The starting design is a 114-residue nanobody against a YlxR family protein from Geodermatophilaceae. It sits across two target helices, with CDR1 and CDR3 mainly on the first and CDR2 reaching over the second. All structures and binding outcomes here come from a prediction model, and none has been measured.

Target: MLSDGVPHARTAAAGEEGSRVNPRTCIGCRRTADASELIRIVVDAADPGLVRVDLRRRLPGRGAHLHPTATCLEAATRKRAFVRALRTGSPVRTAEVERYVAEAHSSPTSNRDPIGDGSR

Starting nanobody: QVQLVETGGGLVQPGGSLRLSCTASGFTFGDRFMTWYRQAPGKQRELVAVIFSEYGYTNYTDSVRGRFTISRDNTKNMVYLQMNSLKPEDTAVYYCNVYDSGSWGQGTQVTVSS

Computed backbone of the complex, before any changes:
């Protein structure tokens, strides 16, 4: 007679409430964050020079992840991180990513990651 | 070396308009994000607006949204801030900057007073 008397083996709510534990590295700042804080980006299936925002994480191909902030987007653009991470071998157009980041911010003052650098 | 020169400030009545200009040199302009900041007397410098690369997407702090417009002309290495419906609270020294830059210009004074 076999009875698995272990009804509740995994209580995954061990203090990480409201946080997804699915780490990914942001290509802009190179820090690890929960996937819920990042957007997935991929090269378009039909246009190898076009970078798409994959909000539902369903698009095929090699993906990369980015904080949807001006700081991380600027760093990724300046350091050519899109080409490197997506292994395109040629320049890519990131207008869709820029549009998403610009539209996702309703207010710069509510954005913990400042768009401009206030450093002196 | 990055150099930034702001112009176009002045004295204006509430409800008025000004257009600020910024000439930037010493770097490749077209793929850099450009910003406007302002600093009122006794306060910290605060972000006002950002314009992303040459694709031209923008964002603004809430207090100026709908009244101010940032724009750029990459052929002239110029950034602009069109300021409409000005309020006394907009009084400040305005600075342009390259995102993630340590260099600041002298700024241009904007004074909104009745």
């Amino acid at each position: 007679m076999l009875s698995d008397g272990v009804p509740h083996a995994r209580t995954a709510a061990a203090g990480e409430e409201g946080s997804r534990v699915n780490p990914r590295t942001c290509i802009g700042c190179r820090r690890t964050a929960d996937a819920s804080e990042l957007i997935r980006i991929v090269v378009d299936a039909a246009d190898p020079g076009l970078v798409r925002v994959d909000l539902r994480r369903r698009l095929p191909g090699r993906g990369a992840h980015l904080h949807p902030t001006a700081t991380c987007l600027e760093a990724a653009t300046r350091k050519r991180a899109f080409v490197r991470a997506l292994r395109t071998g040629s320049p890519v157009r990131t207008a869709e990513v820029e549009r998403y980041v610009a539209e996702a911010h309703s207010s710069p003052t509510s954005n913990r990651d400042p768009i401009g650098d206030g450093s002196r | 070396q990055v150099q930034l020169v702001e112009t176009g400030g002045g004295l204006v009545q509430p409800g008025g308009s000004l257009r600020l200009s910024c000439t930037a040199s010493g770097f490749t302009f077209g793929d850099r994000f450009m910003t406007w900041y302002r600093q009122a007397p006794g306060k910290q410098r605060e972000l006002v607006a950002v314009i992303f690369s040459e694709y031209g997407y923008t964002n603004y702090t809430d207090s100026v949204r709908g009244r101010f417009t940032i724009s750029r002309d990459n052929t002239k290495n110029m950034v602009y801030l069109q300021m409409n419906s000005l309020k006394p609270e907009d009084t400040a020294v305005y600075y342009c900057n390259v995102y993630d830059s340590g260099s600041w210009g002298q700024g241009t004074q904007v004074t909104v007073s009745s």

Numbering runs sequentially along each chain and follows no antibody scheme. The binder's Phe33 and Phe52 cover a nonpolar patch around target Ala70 and Leu73, while its Tyr55 and Tyr57 lie against target Ala95 and Glu98. Binder Arg32 forms a salt bridge with target Glu74, though it also sits near the target's like-charged Arg78. Each round mutates the current lead, initially this nanobody.

In round 1, tryptophan in place of Phe52 yields a much looser predicted binder. The phenylalanine fits between the helices, touching target Ala70, Leu73, Val101 and Ala102. The variant has no reliable pose, which suggests that the larger indole does not fit there.

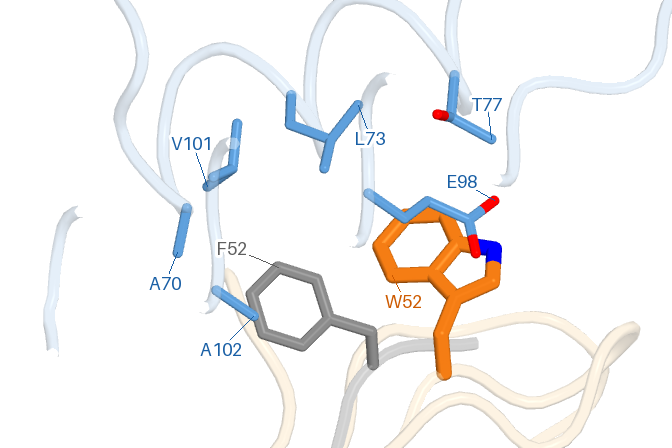
Tryptophan in place of Phe52 near target Leu73, Val101 and Ala102, with the old side chain gray, the new one orange and target residues blue. Throughout, dashed lines are the polar contacts of just the one model drawn; the discussion ignores those that don't recur across predictions.

The round 2 variant, with tyrosine in place of Phe33, is expected to bind far more weakly than the current lead. Phe33 rests on target Ala70, Leu73 and Glu74, and the model cannot place the mutant with confidence. Burying a hydroxyl against this partly nonpolar surface may be costly.

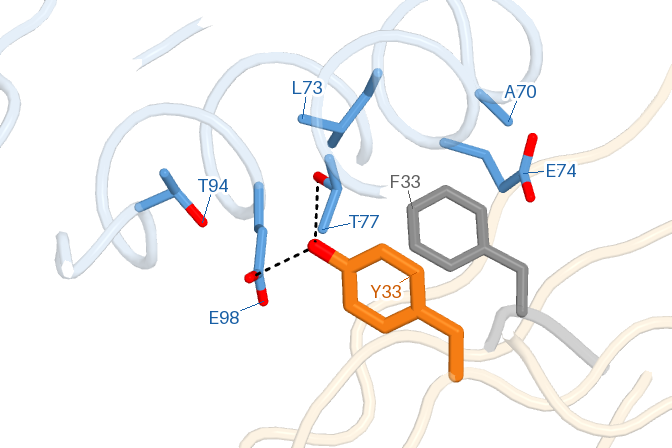
Tyrosine in place of Phe33, near target Ala70, Leu73 and Glu74.

Round 3 combines glutamate in place of Ser53 with tryptophan in place of Tyr99, and according to the prediction it binds far worse. Ser53 hydrogen-bonds to target Glu98, while Tyr99 hydrogen-bonds to target Thr71 and leans on its neighbours. No dependable pose emerges. Repulsion from Glu98 and crowding by the indole are both plausible, but this pair cannot separate them.

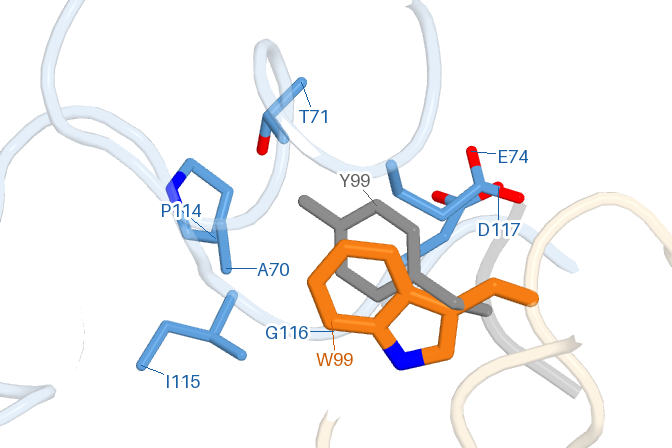
Tryptophan in place of Tyr99, overlaid on the earlier pose near target Ala70, Thr71 and Glu74.

Round 4 puts isoleucine in place of Phe33 and asparagine in place of Tyr99, making a weaker binder by the model's reckoning. Both original rings touch target Ala70 and Glu74, and losing them together may leave too little packing. The new pose is uncertain, and neither mutation can be blamed alone.

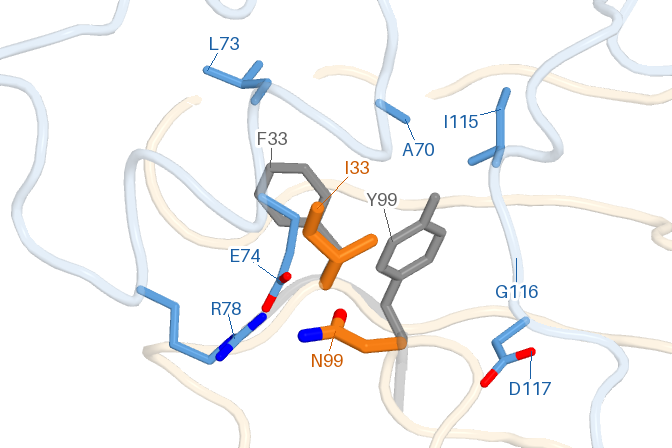
Isoleucine in place of Phe33 and asparagine in place of Tyr99, overlaid on the earlier pose near target Ala70, Leu73 and Glu74.

With glutamine in place of Ser53 in round 5, predicted recognition of the target is much poorer. Glutamine can donate a hydrogen bond, but it may be too long to sit where serine meets target Glu98. There is no trustworthy pose to check this against.

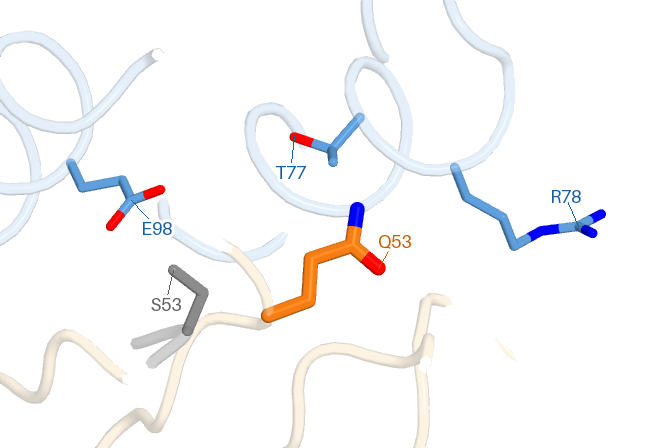
Glutamine in place of Ser53, near target Thr77, Arg78 and Glu98.

In round 6, alanine in place of Ser53 gives a far looser modelled binder. It removes the hydroxyl that bonds to target Glu98, and the docking becomes uncertain. The starting pose seems to prefer a residue here that is both small and polar.

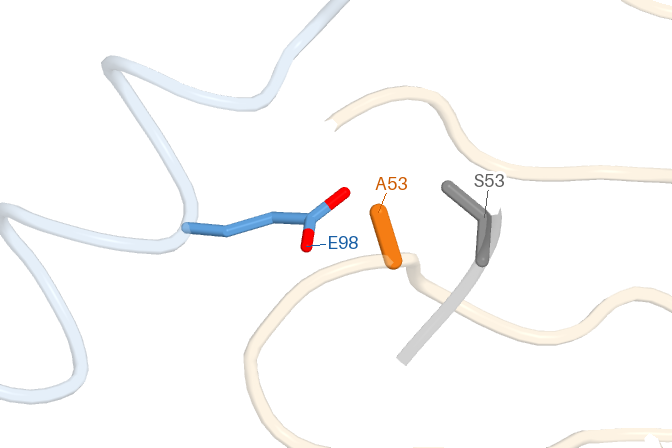
Alanine in place of Ser53, near target Glu98.

The round 7 variant, with tryptophan in place of Phe52 and leucine in place of Asn59, is expected to show much weaker binding. Leucine's side chain cannot replace the asparagine's hydrogen bonds to the backbone of target Ala102 and His105, and no clear pose results. The tryptophan is already damaging alone, so leucine's share is unknown.

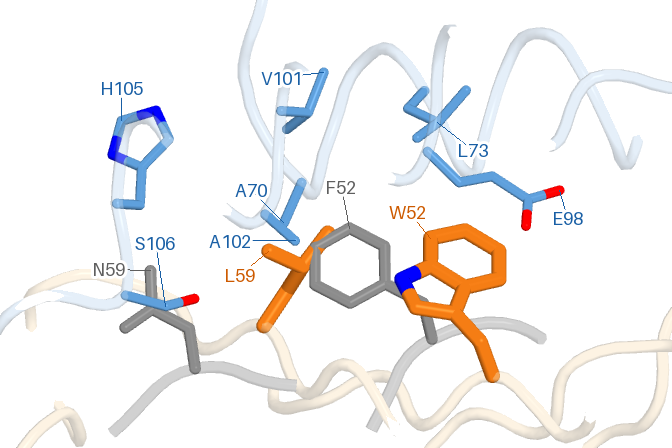
Tryptophan in place of Phe52 and leucine in place of Asn59, near target Leu73, Ala102 and His105.

Round 8 tries isoleucine in place of Thr35, which is predicted to bind far worse than the current lead. Thr35 has no lasting contact with the target and the variant cannot be placed reliably, so the contacts do not explain the drop.

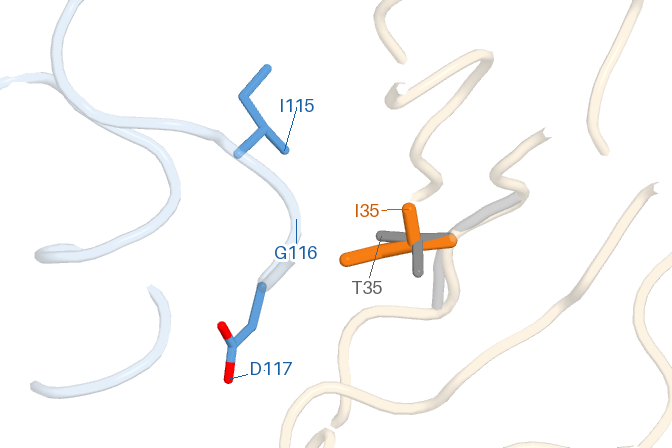
Isoleucine in place of Thr35, overlaid on the earlier pose near target Ile115, Gly116 and Asp117.

Phenylalanine in place of Ser101, in round 9, makes a much weaker binder as the model sees it. This serine also makes no consistent contact, and the mutant's pose is unresolved, leaving the cause unclear.

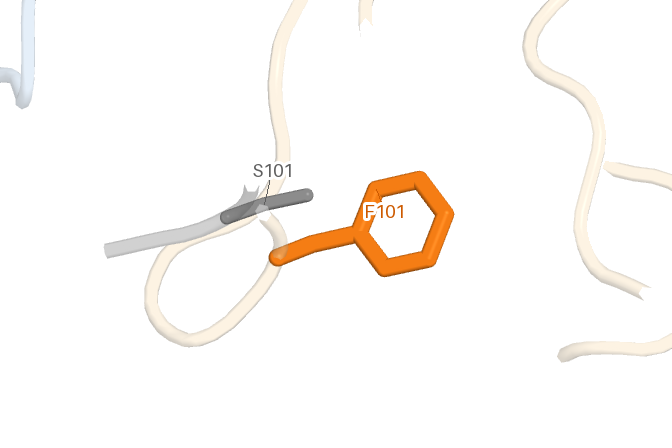
Phenylalanine in place of Ser101, overlaid on the earlier pose, with no target residue close enough to draw.

With glutamine in place of Phe33 in round 10, computed recognition is far poorer. An amide replaces the ring beside target Ala70 and Leu73, and no convincing pose remains. Together with the tyrosine result, this suggests that the position dislikes polar groups.

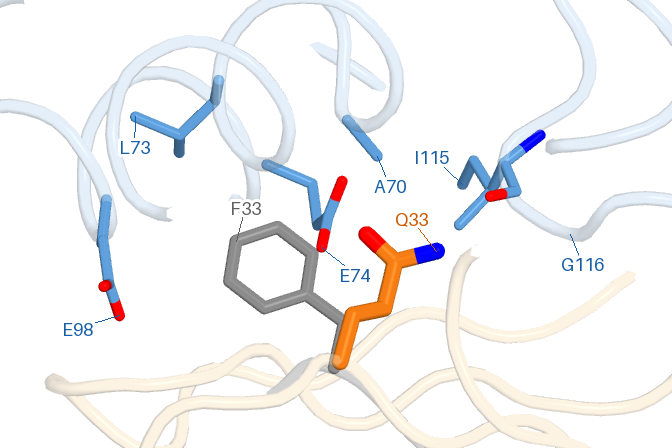
Glutamine in place of Phe33, overlaid on the earlier pose near target Ala70, Leu73 and Glu74.

In round 11, tryptophan in place of Tyr55 yields a much looser predicted binder. Tyr55 lies on target Thr94, Ala95 and Glu98 and hydrogen-bonds to the Thr94 backbone. The variant's placement is unreliable, perhaps because the bulkier ring cannot reproduce that fit.

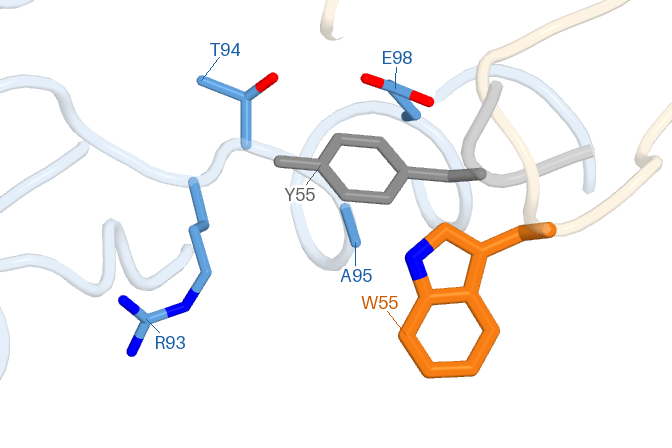
Tryptophan in place of Tyr55, near target Thr94, Ala95 and Glu98.

The round 12 variant, with aspartate in place of Ser101, is expected to bind about on par with the current lead. Neither residue holds a target contact, although the pose shifts and binder Phe52 picks up target Glu98. The mutation is not kept, so the starting design remains the lead.

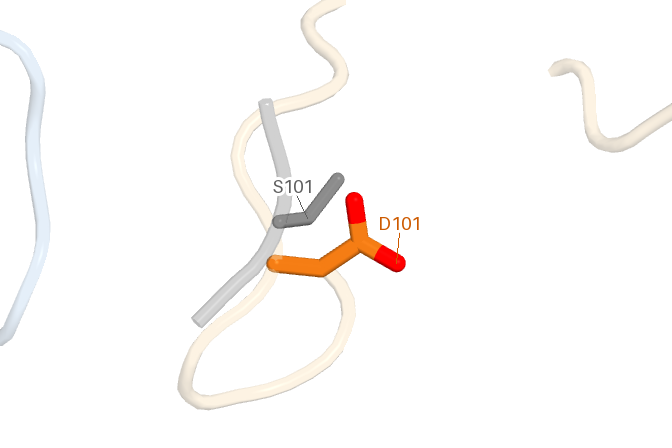
Aspartate in place of Ser101, with no target residue close enough to draw.

Round 13 pairs tyrosine in place of Thr35 with leucine in place of Tyr99, and according to the prediction it binds far better. Where threonine made no steady contact, Tyr35 reaches target Thr71 and hydrogen-bonds to target Glu74. Leu99 gives up the old hydrogen bonds to target Thr71 but nestles against the target's Thr71, Glu74, Ala75 and Pro114.

The pose moves too. The backbone of binder Phe33 now bonds to target Glu74, and binder Tyr37 and Val50 meet target Pro114 and Ala70, respectively. Binder Ser53 loses its bond to target Glu98, so that bond is evidently dispensable in this arrangement, and binder Tyr55 lets go of target Thr94. The smaller leucine may make room for the new tyrosine, but neither is tested alone. Both carry forward in the new lead.

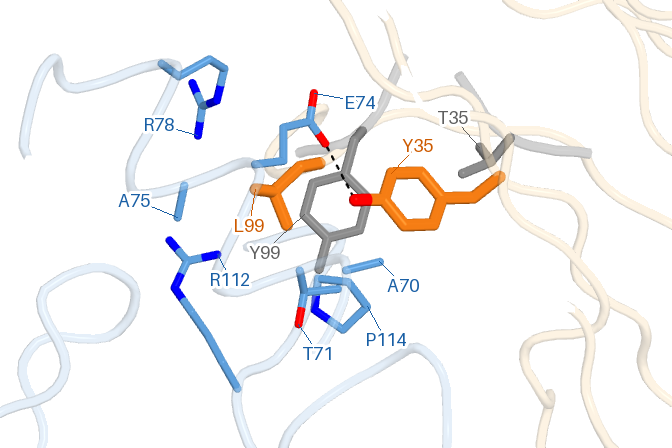
Tyrosine in place of Thr35 and leucine in place of Tyr99, near target Thr71, Glu74, Ala75 and Pro114.

In round 14, isoleucine in place of Phe33 makes a stronger binder than the current lead, by the model's reckoning. Ile33 no longer reaches target Leu73, but keeps the packing on target Ala70 and Glu74 and the backbone bond to Glu74. As the pose shifts, binder Arg32 settles against target Glu74, and binder Tyr35 and Val50 trade their previous partners for target His105. A compact nonpolar side chain may let the surfaces seat better. The same mutation was part of the losing pair in round 4, so its surroundings probably matter. Here it is kept.

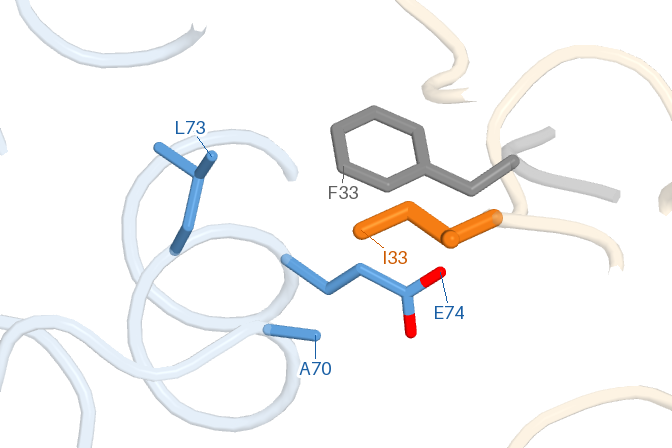
Isoleucine in place of Phe33, near target Ala70, Leu73 and Glu74.

With methionine in place of Tyr57 in round 15, predicted recognition is roughly equal to the current lead's. Methionine preserves the packing on target Ala95, Glu98 and Arg99 and the backbone hydrogen bond to Glu98, suggesting that a ring is optional here. Elsewhere, binder Tyr37 and Trp104 lose touch with target Pro114 and Asp113. The lead keeps Tyr57.

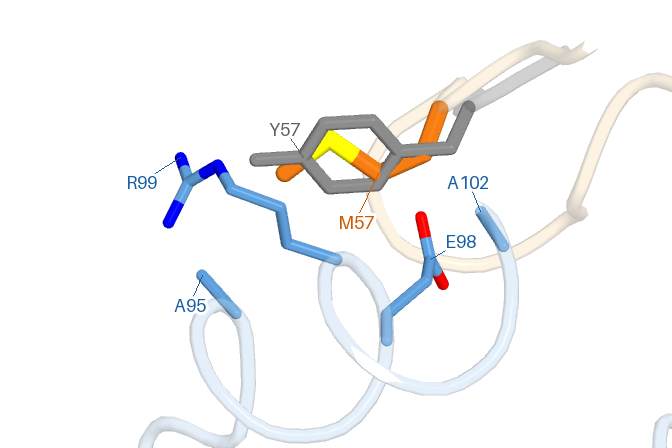
Methionine in place of Tyr57, near target Ala95, Glu98 and Arg99.

In round 16, aspartate in place of Gly102 yields a tighter modelled binder, and it is kept. Neither residue contacts the target steadily, so the effect appears indirect. The pose shifts, binder Asp100 gains a hydrogen bond to target Thr71, and binder Leu99 leaves Thr71 to rest on target Glu74. Binder Tyr37 and Trp104 release target Pro114 and Asp113. Replacing a flexible glycine may restrict CDR3 to a more useful shape.

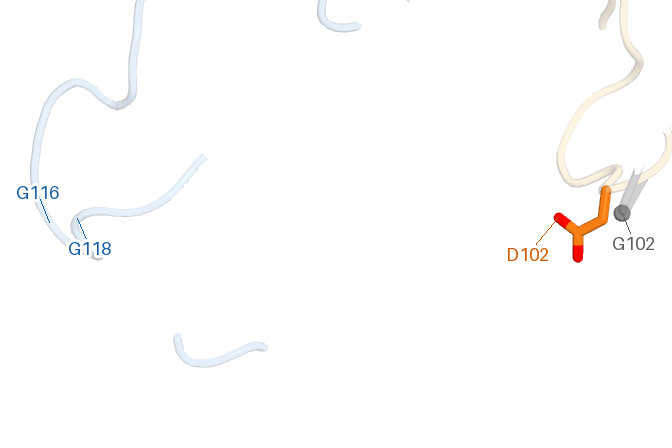
Aspartate in place of Gly102, near target Gly116 and Gly118.

The best design overall carries Ile33, Tyr35, Leu99 and Asp102. It has a confidently modelled interface and is predicted to bind far better than the start.

Final nanobody: QVQLVETGGGLVQPGGSLRLSCTASGFTFGDRIMYWYRQAPGKQRELVAVIFSEYGYTNYTDSVRGRFTISRDNTKNMVYLQMNSLKPEDTAVYYCNVLDSDSWGQGTQVTVSS

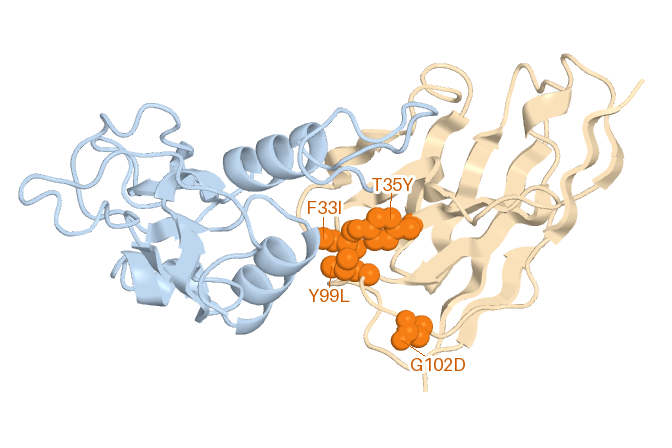
The whole final complex, with the target pale blue, the binder pale orange and side chains that differ from the start as orange spheres.

For this target, the predictions favor a nonpolar centre of the right size. On the binder, that means Phe52 between the helices, with aliphatic Ile33 and Leu99 against target Ala70 and Glu74. Leu99 is supported only in combination with Tyr35, which ends up hydrogen-bonded to target His105. Along the second helix, they favor tyrosine at binder position 55, while position 57 accepts tyrosine or methionine.

Around that centre, they favor matched polar partners. Target Glu74 takes a salt bridge from binder Arg32 and a hydrogen bond from the Ile33 backbone, and target Glu98 is held by the backbone of binder residues 54 to 57. Binder Asp31 pairs with target Arg78, binder Asn59 with the target Ala102 backbone, and binder Asp100 with target Thr71. Aspartate at binder position 102 seems to help from outside the interface.

The changes to avoid, at least on the starting design, are tryptophan at binder position 52 or 55, tyrosine or glutamine at 33, alanine or glutamine at 53, isoleucine at 35 and phenylalanine at 101.